# Designing a minibinder against MraZ

The target is MraZ, a transcriptional regulator from Geobacter metallireducens. The site spans strands, their neighbouring loops and the start of a helix, and a 65-residue minibinder faces it with two helices.

Target sequence: MFRGIYETTIDAKGRTSLPARFRDVLVESFGDERFFVTNSVPVDLGGGVYSSGLLIFPYQEWFIFEESFLNGKGLTSAQRNSIMRTIVAPAVECSADKLGRVLVPPHLRKNAVLEREILFVGAMKKVEIWSQSEWDKVRAHDMKAFPSDSEAVAELGL

Starting binder: GEELYDRYFARMNQAHERGEGMTLEDLKEFLDAGEKAEESGDEADWRALYELAARLFRRARRRLQ

This is the structural model for those sequences.
Amino acid sequence: MFRGIYETTIDAKGRTSLPARFRDVLVESFGDERFFVTNSVPVDLGGGVYSSGLLIFPYQEWFIFEESFLNGKGLTSAQRNSIMRTIVAPAVECSADKLGRVLVPPHLRKNAVLEREILFVGAMKKVEIWSQSEWDKVRAHDMKAFPSDSEAVAELGL
Amino acid sequence: GEELYDRYFARMNQAHERGEGMTLEDLKEFLDAGEKAEESGDEADWRALYELAARLFRRARRRLQ
Repeated sequence: MFRGIYETTIDAKGRTSLPARFRDVLVESFGDERFFVTNSVPVDLGGGVYSSGLLIFPYQEWFIFEESFLNGKGLTSAQRNSIMRTIVAPAVECSADKLGRVLVPPHLRKNAVLEREILFVGAMKKVEIWSQSEWDKVRAHDMKAFPSDSEAVAELGL
Repeated sequence: GEELYDRYFARMNQAHERGEGMTLEDLKEFLDAGEKAEESGDEADWRALYELAARLFRRARRRLQ
């Protein structure tokens, strides 16, 4: 499972370094060093403003998602089109080279508003990529939804 | 060249990830110099990049002492 927040850099050509721990998890937990990169699920920040980040799917986790999406019920045509264009269509298959370098394609860097400083965020079965500035906004927003002093939090052992 | 640049970048990221004194600001400084060397193609800029890498690793080691 992916855990941890790793800050690093990305250059103007989209070259960055996938954390060594996350490369280890790809092989050890998912059996494949390949992965897909696409846009993150948008977070409504309020006032019609949505977050912009990226999402890494381990190779087989991508096809599990695709199968679920193709067979899924309860989505309207509009919702299905939105997921298709946001998540499926922009997805690119990647892998880290032997030095851990990953090239993030221009269309994904642009959509996620990636800047020189970026974060790799472990999210259990996936990894998120954020600009530092977008991450700060999402974190601030997410704190408002934290279910403090709830039975749900206590039942989780928090 | 470029192969050596990639190896230094990998080593710097590893040191940063492991908390071995290499800071995010050090990584940014190295990237700025690397982009300059790639754009110019000038041997002097490549030499300056590798001299910078050596300085950044020395600086990182001093932080650990």

All structures here are computed, and every gain, loss or lack of change is likewise an estimate, not a measurement. Each step mutates the current lead, the best binder so far.

## Charged edges and packing contacts

Q: Binder Glu2 forms a salt bridge with target Arg15. Binder Glu35, near target Asp11, pairs with target Arg116 and hydrogen-bonds to the Ala12 backbone. What does Glu2Arg + Glu35Arg do?

A: Predicted binding is reduced. Arg2 sits near positively charged target Lys13, and Arg35 only grazes target Ala12. Reversing two charges beside basic residues probably costs attraction, though their shares cannot be separated.

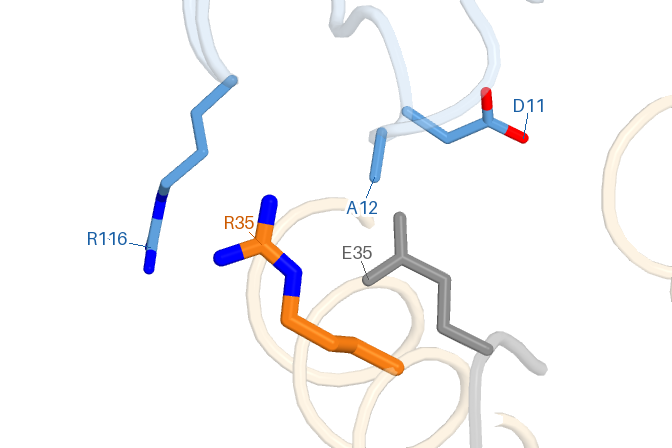
Glu35Arg beside target Asp11, Ala12 and Arg116, with the old side chain gray, the new one orange and target residues blue. The close-ups each come from a single predicted structure, whose polar contacts are dashed; the discussion ignores those that don't recur across predictions.

Q: Binder Leu24, in helix 2, rests against target Glu7, Thr8 and Glu117. How does Leu24Thr fare?

A: The calculation strongly disfavors it and finds no reliable placement for the binder. Shorter, polar threonine probably cannot replace leucine's packing.

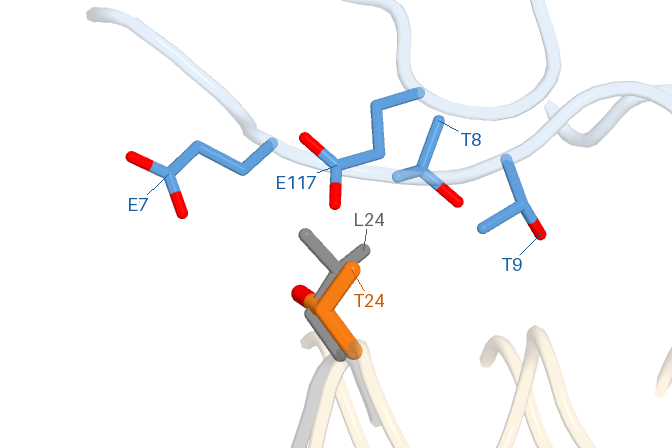
Leu24Thr with target Glu7, Thr8 and Glu117.

Q: Binder Asp32 forms a salt bridge with target Arg116. What follows from Asp32Ala?

A: Predicted binding is essentially unchanged, and the mutation is not kept. Alanine makes no lasting contact, suggesting that the bridge is dispensable.

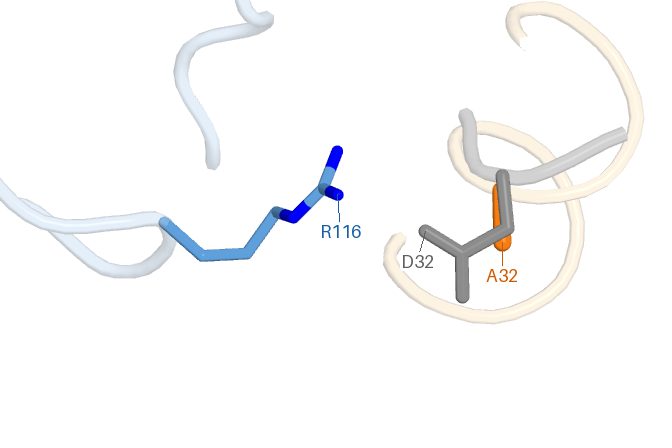
Asp32Ala beside target Arg116.

Q: Binder Glu17, in helix 1, touches target Tyr6, Pro19 and Ala20 and hydrogen-bonds to the backbone of Ala20 and Arg21. What about Glu17Arg?

A: By the model, it is much less likely to bind, and its position is uncertain. Backbone NH groups at the start of a target helix probably suit a carboxylate, which accepts hydrogen bonds as arginine's side chain cannot.

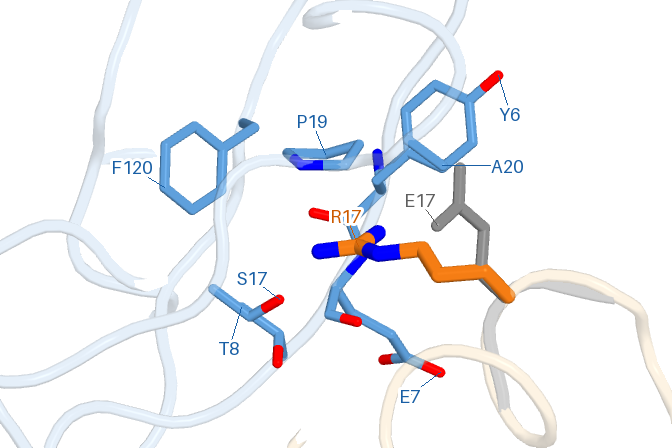
Glu17Arg laid onto the earlier design's pose, near target Tyr6, Pro19 and Ala20.

## The Asp11 loop and the wider target surface

Q: Binder Leu31, in helix 2, lies against target Thr9, Asp11 and Arg116. What does Leu31Val change?

A: The modelled interface improves, making this the current lead. Valine keeps the target Asp11 and Arg116 contacts, and binder His16 gains a hydrogen bond to target Glu7. A smaller side chain may let the helices settle better.

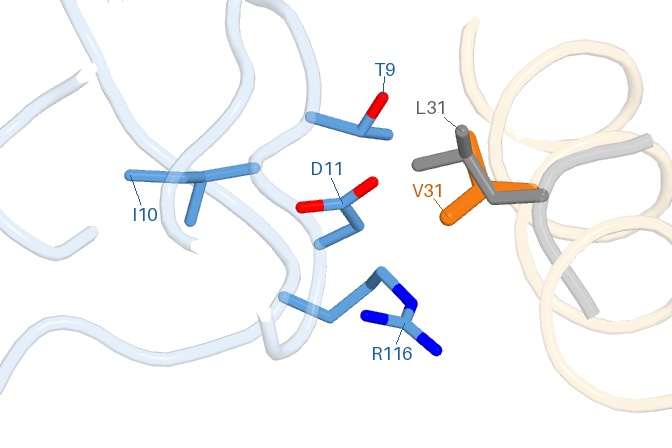
Leu31Val with target Thr9, Asp11 and Arg116.

Q: Binder Glu35 touches target Asp11, bonds to the Ala12 backbone and pairs with Arg116. How does Glu35Tyr compare?

A: It is expected to hurt greatly. Tyrosine touches all three but forms neither the hydrogen bond nor the salt bridge, and binder His16 loses contacts with target Glu7. Bulk seems a poor substitute for a carboxylate.

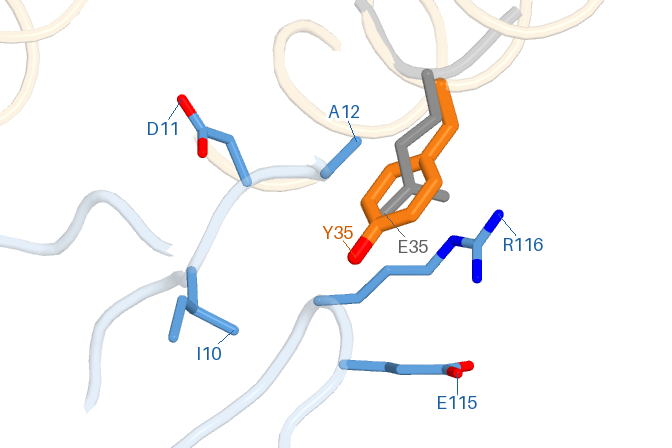
Glu35Tyr near target Asp11, Ala12 and Arg116, with the old binder laid onto the new pose.

Q: Binder Phe9 leans on target Thr16, while binder Glu17 holds the backbone of target Ala20 and Arg21. What happens with Phe9Asp + Glu17Lys?

A: Predicted binding is sharply reduced, with no dependable arrangement of the complex. Losing the aromatic packing, the backbone bonds or both could be responsible.

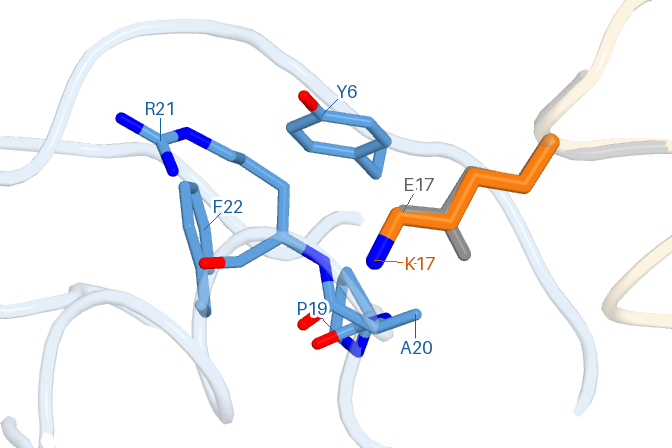
Glu17Lys laid onto the earlier design's pose, near target Pro19, Ala20 and Arg21.

Q: Binder Val31 contacts target Asp11 and Arg116. What is expected of Val31Ala?

A: The modelled interface deteriorates. Alanine reaches only target Arg116, and binder His16 loses its added hydrogen bond. A methyl group is probably too small for this space.

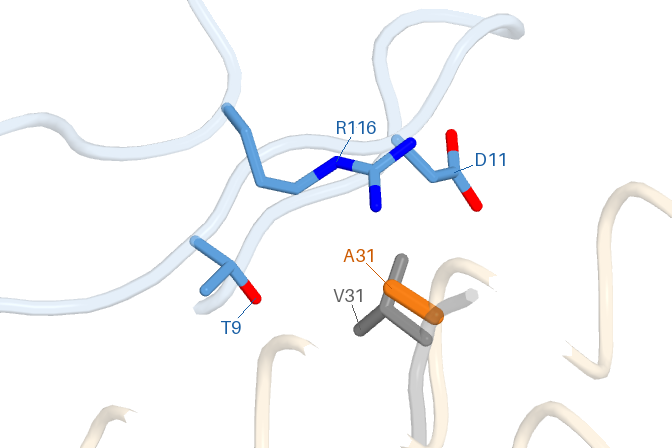
Val31Ala with target Thr9, Asp11 and Arg116.

Q: Binder Lys28 touches target Thr9 and Arg116 and pairs with Glu117, while binder Glu38 pairs with target Arg15. How does Lys28Gln + Glu38His fare?

A: The pair is heavily disfavored by the calculation. Gln28 touches only target Thr9, and His38 hydrogen-bonds to target Lys13. The two lost salt bridges probably outweigh a new one between binder Glu2 and target Lys13.

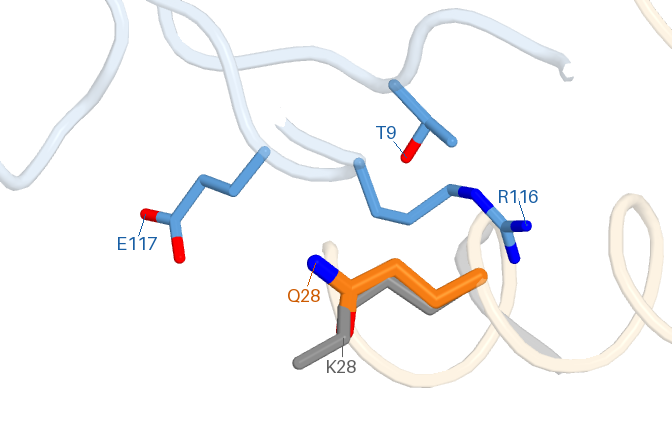
Lys28Gln beside target Thr9, Arg116 and Glu117.

## Along the binder's two contact helices

Q: Binder Glu17 still bonds to the backbone of target Ala20 and Arg21. What does Glu17Arg do with binder Val31 present?

A: Predicted binding falls steeply. Arginine lies against target Tyr6 and Pro19 but makes neither backbone bond, which likely explains the drop.

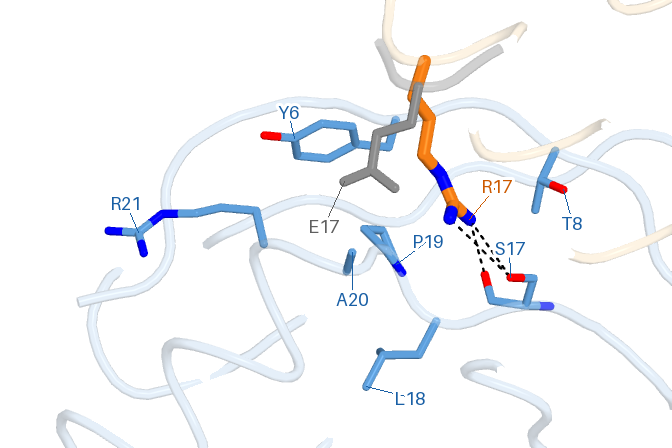
Glu17Arg with target Tyr6, Pro19, Ala20 and Arg21.

Q: Binder Asp32 still pairs with target Arg116. How does Asp32Ala affect the current lead?

A: The calculation is roughly neutral, so Asp32 stays. Alanine merely brushes target Arg116, whose pairing with binder Glu35 may suffice.

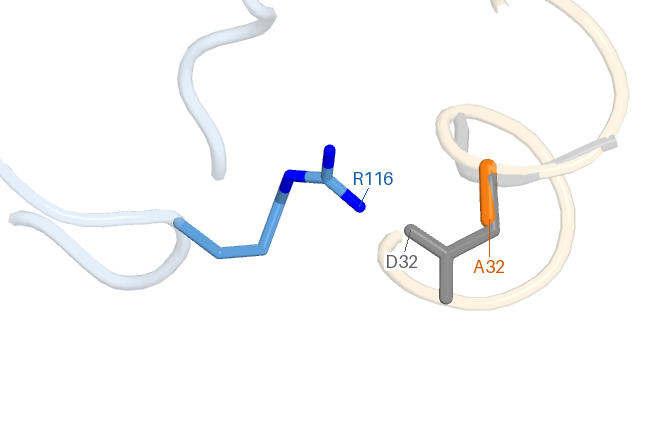
Asp32Ala next to target Arg116.

Q: Binder Phe9, in helix 1, contacts only target Thr16. What follows from Phe9Trp?

A: Predicted binding is improved, and Trp9 joins Val31 in the current lead. Tryptophan reaches target Thr16, Ser17 and Arg101. Its broader ring probably covers more surface, outweighing the loss of binder His16's added hydrogen bond.

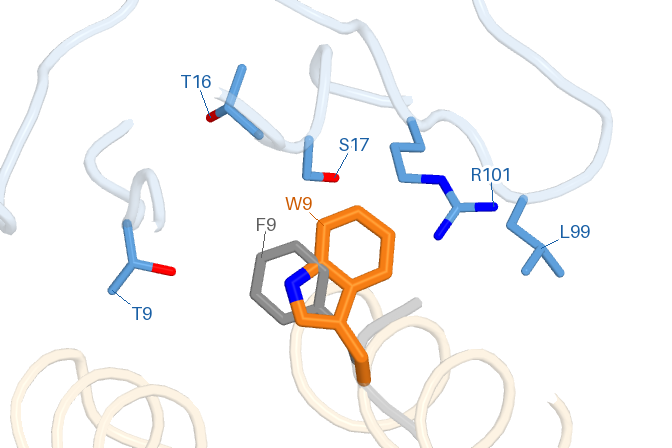
Phe9Trp with target Thr16, Ser17 and Arg101.

Q: Binder Asn13 hydrogen-bonds to target Thr8 and touches Ser17, while binder Lys28 pairs with target Glu117. What about Asn13Tyr + Lys28Tyr?

A: The model finds binding far less likely and cannot place the binder reliably. Two bulky rings may crowd out polar contacts, but this step isolates neither.

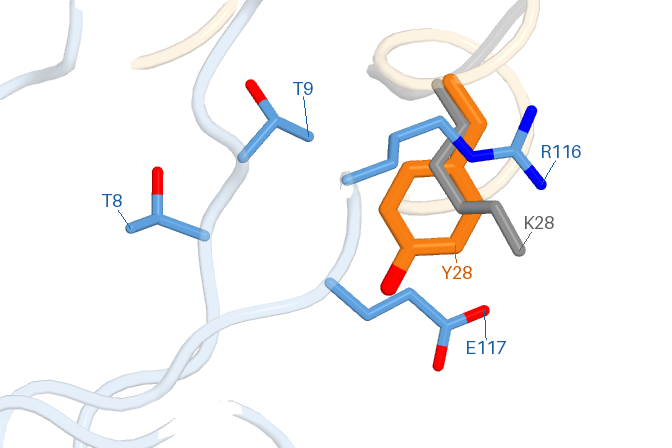
Lys28Tyr near target Thr8, Thr9, Arg116 and Glu117.

Q: Binder Glu17 retains its backbone bonds to target Ala20 and Arg21. How does Glu17Arg fare alongside binder Trp9?

A: It is again expected to hurt severely, and no trustworthy pose emerges. The added tryptophan packing apparently cannot make up for the missing carboxylate.

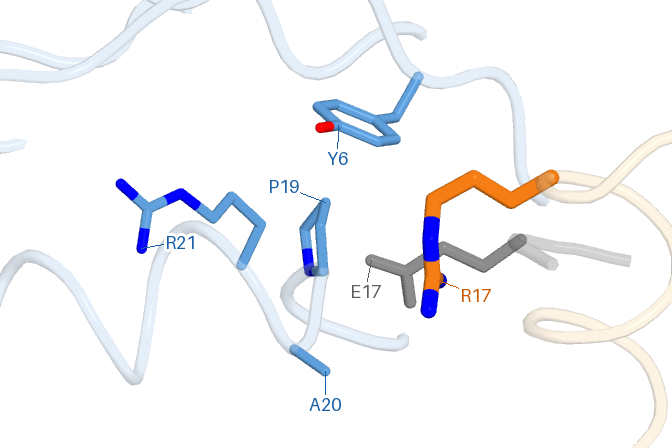
Glu17Arg beside target Tyr6, Pro19, Ala20 and Arg21.

Q: Binder Lys28 lies along target Arg116 and forms a salt bridge with Glu117. What does Lys28Gln do alone?

A: The modelled interface deteriorates markedly. Neutral glutamine touches target Thr9 and Arg116 but loses Glu117, suggesting that this salt bridge matters.

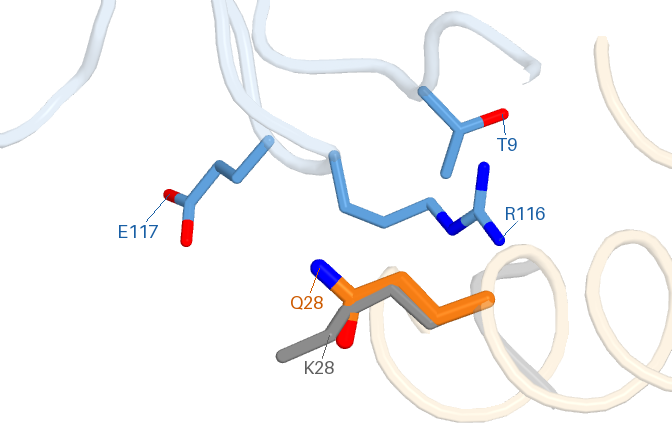
Lys28Gln with target Thr9, Arg116 and Glu117.

## Target Asp11, Arg116 and the adjoining strands

Q: Binder Glu35 engages target Asp11, Ala12 and Arg116, whereas binder Leu49, in helix 3, has no persistent target contact. What does Glu35Asp + Leu49Ala do?

A: The calculation favors the pair, and both enter the current lead. Asp35 keeps the hydrogen bond and salt bridge and adds packing against target Ala12, while Ala49 stays off the interface. Binder Trp9 now reaches target Leu99, and binder Glu38 touches target Lys13. The shorter acid may fit more closely, but neither mutation can be credited alone.

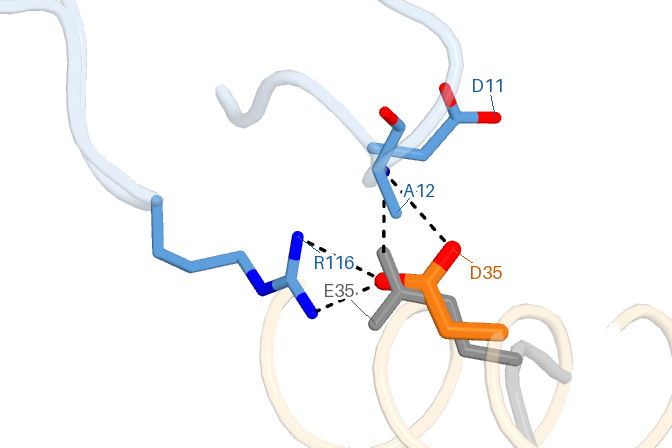
Glu35Asp with target Asp11, Ala12 and Arg116.

Q: Binder Val31 rests against target Asp11 and Arg116. How does Val31Leu fare in these surroundings?

A: Predicted binding is greatly reduced. Leucine adds contacts with target Thr9 and Ile10, but binder His16 loses its packing against target Glu7. The extra bulk may disturb the fit elsewhere.

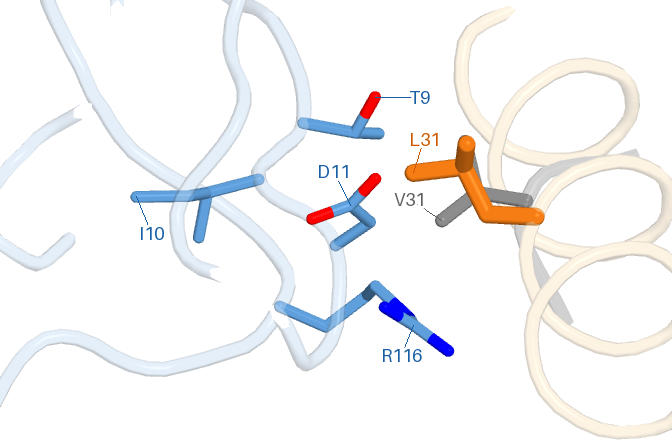
Val31Leu beside target Thr9, Ile10, Asp11 and Arg116.

Q: Binder Trp9 covers target Thr16, Ser17, Leu99 and Arg101, and binder Lys28 pairs with target Glu117. What happens with Trp9Tyr + Lys28Arg?

A: The combination is expected to hurt. Tyr9 gains hydrogen bonds to target Thr9 but loses Leu99. Arg28 keeps the bridge to target Glu117 but no longer packs against it. Poorer packing at either position may be the cause.

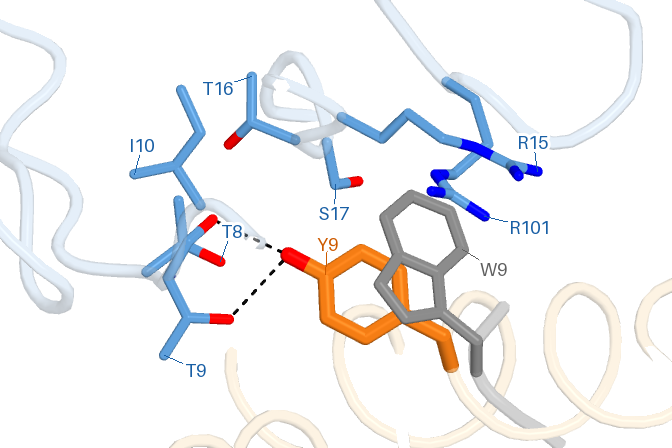
Trp9Tyr with target Thr9, Thr16, Ser17 and Arg101.

## The whole interface

The best design carries Phe9Trp + Leu31Val + Glu35Asp + Leu49Ala. Its predicted binding is greatly improved over the start, and its interface is modelled with confidence.

Final binder: GEELYDRYWARMNQAHERGEGMTLEDLKEFVDAGDKAEESGDEADWRAAYELAARLFRRARRRLQ

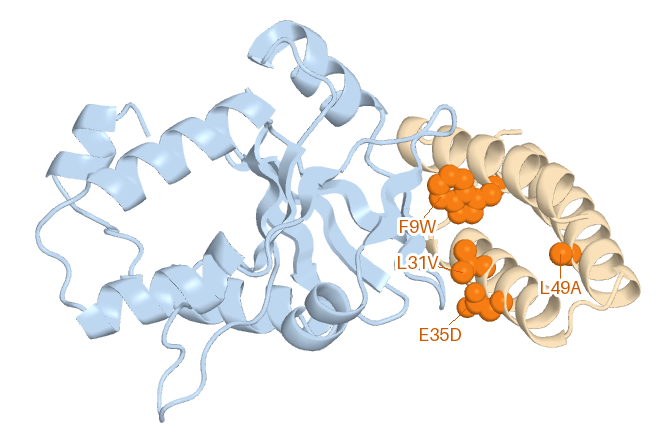
The final complex, with the target pale blue, the binder pale orange and side chains that differ from the start as orange spheres.

On binder helix 1, the predictions favor tryptophan at 9, spread across target Thr16, Ser17, Leu99 and Arg101, and glutamate at 17, accepting backbone hydrogen bonds from target Ala20 and Arg21. On helix 2, they favor leucine at 24 for packing, lysine at 28 opposite target Glu117, and a medium-sized valine at 31. Position 35 is best served by an acid that reaches both target Arg116 and the Ala12 backbone, whereas binder Asp32 can become alanine with little predicted effect.

The calculations argue against a positive charge at binder position 17, threonine at 24, a neutral residue at 28, leucine or alanine at 31, and losing the acid at 35. They reward suitable size and well-placed charges more consistently than extra contacts.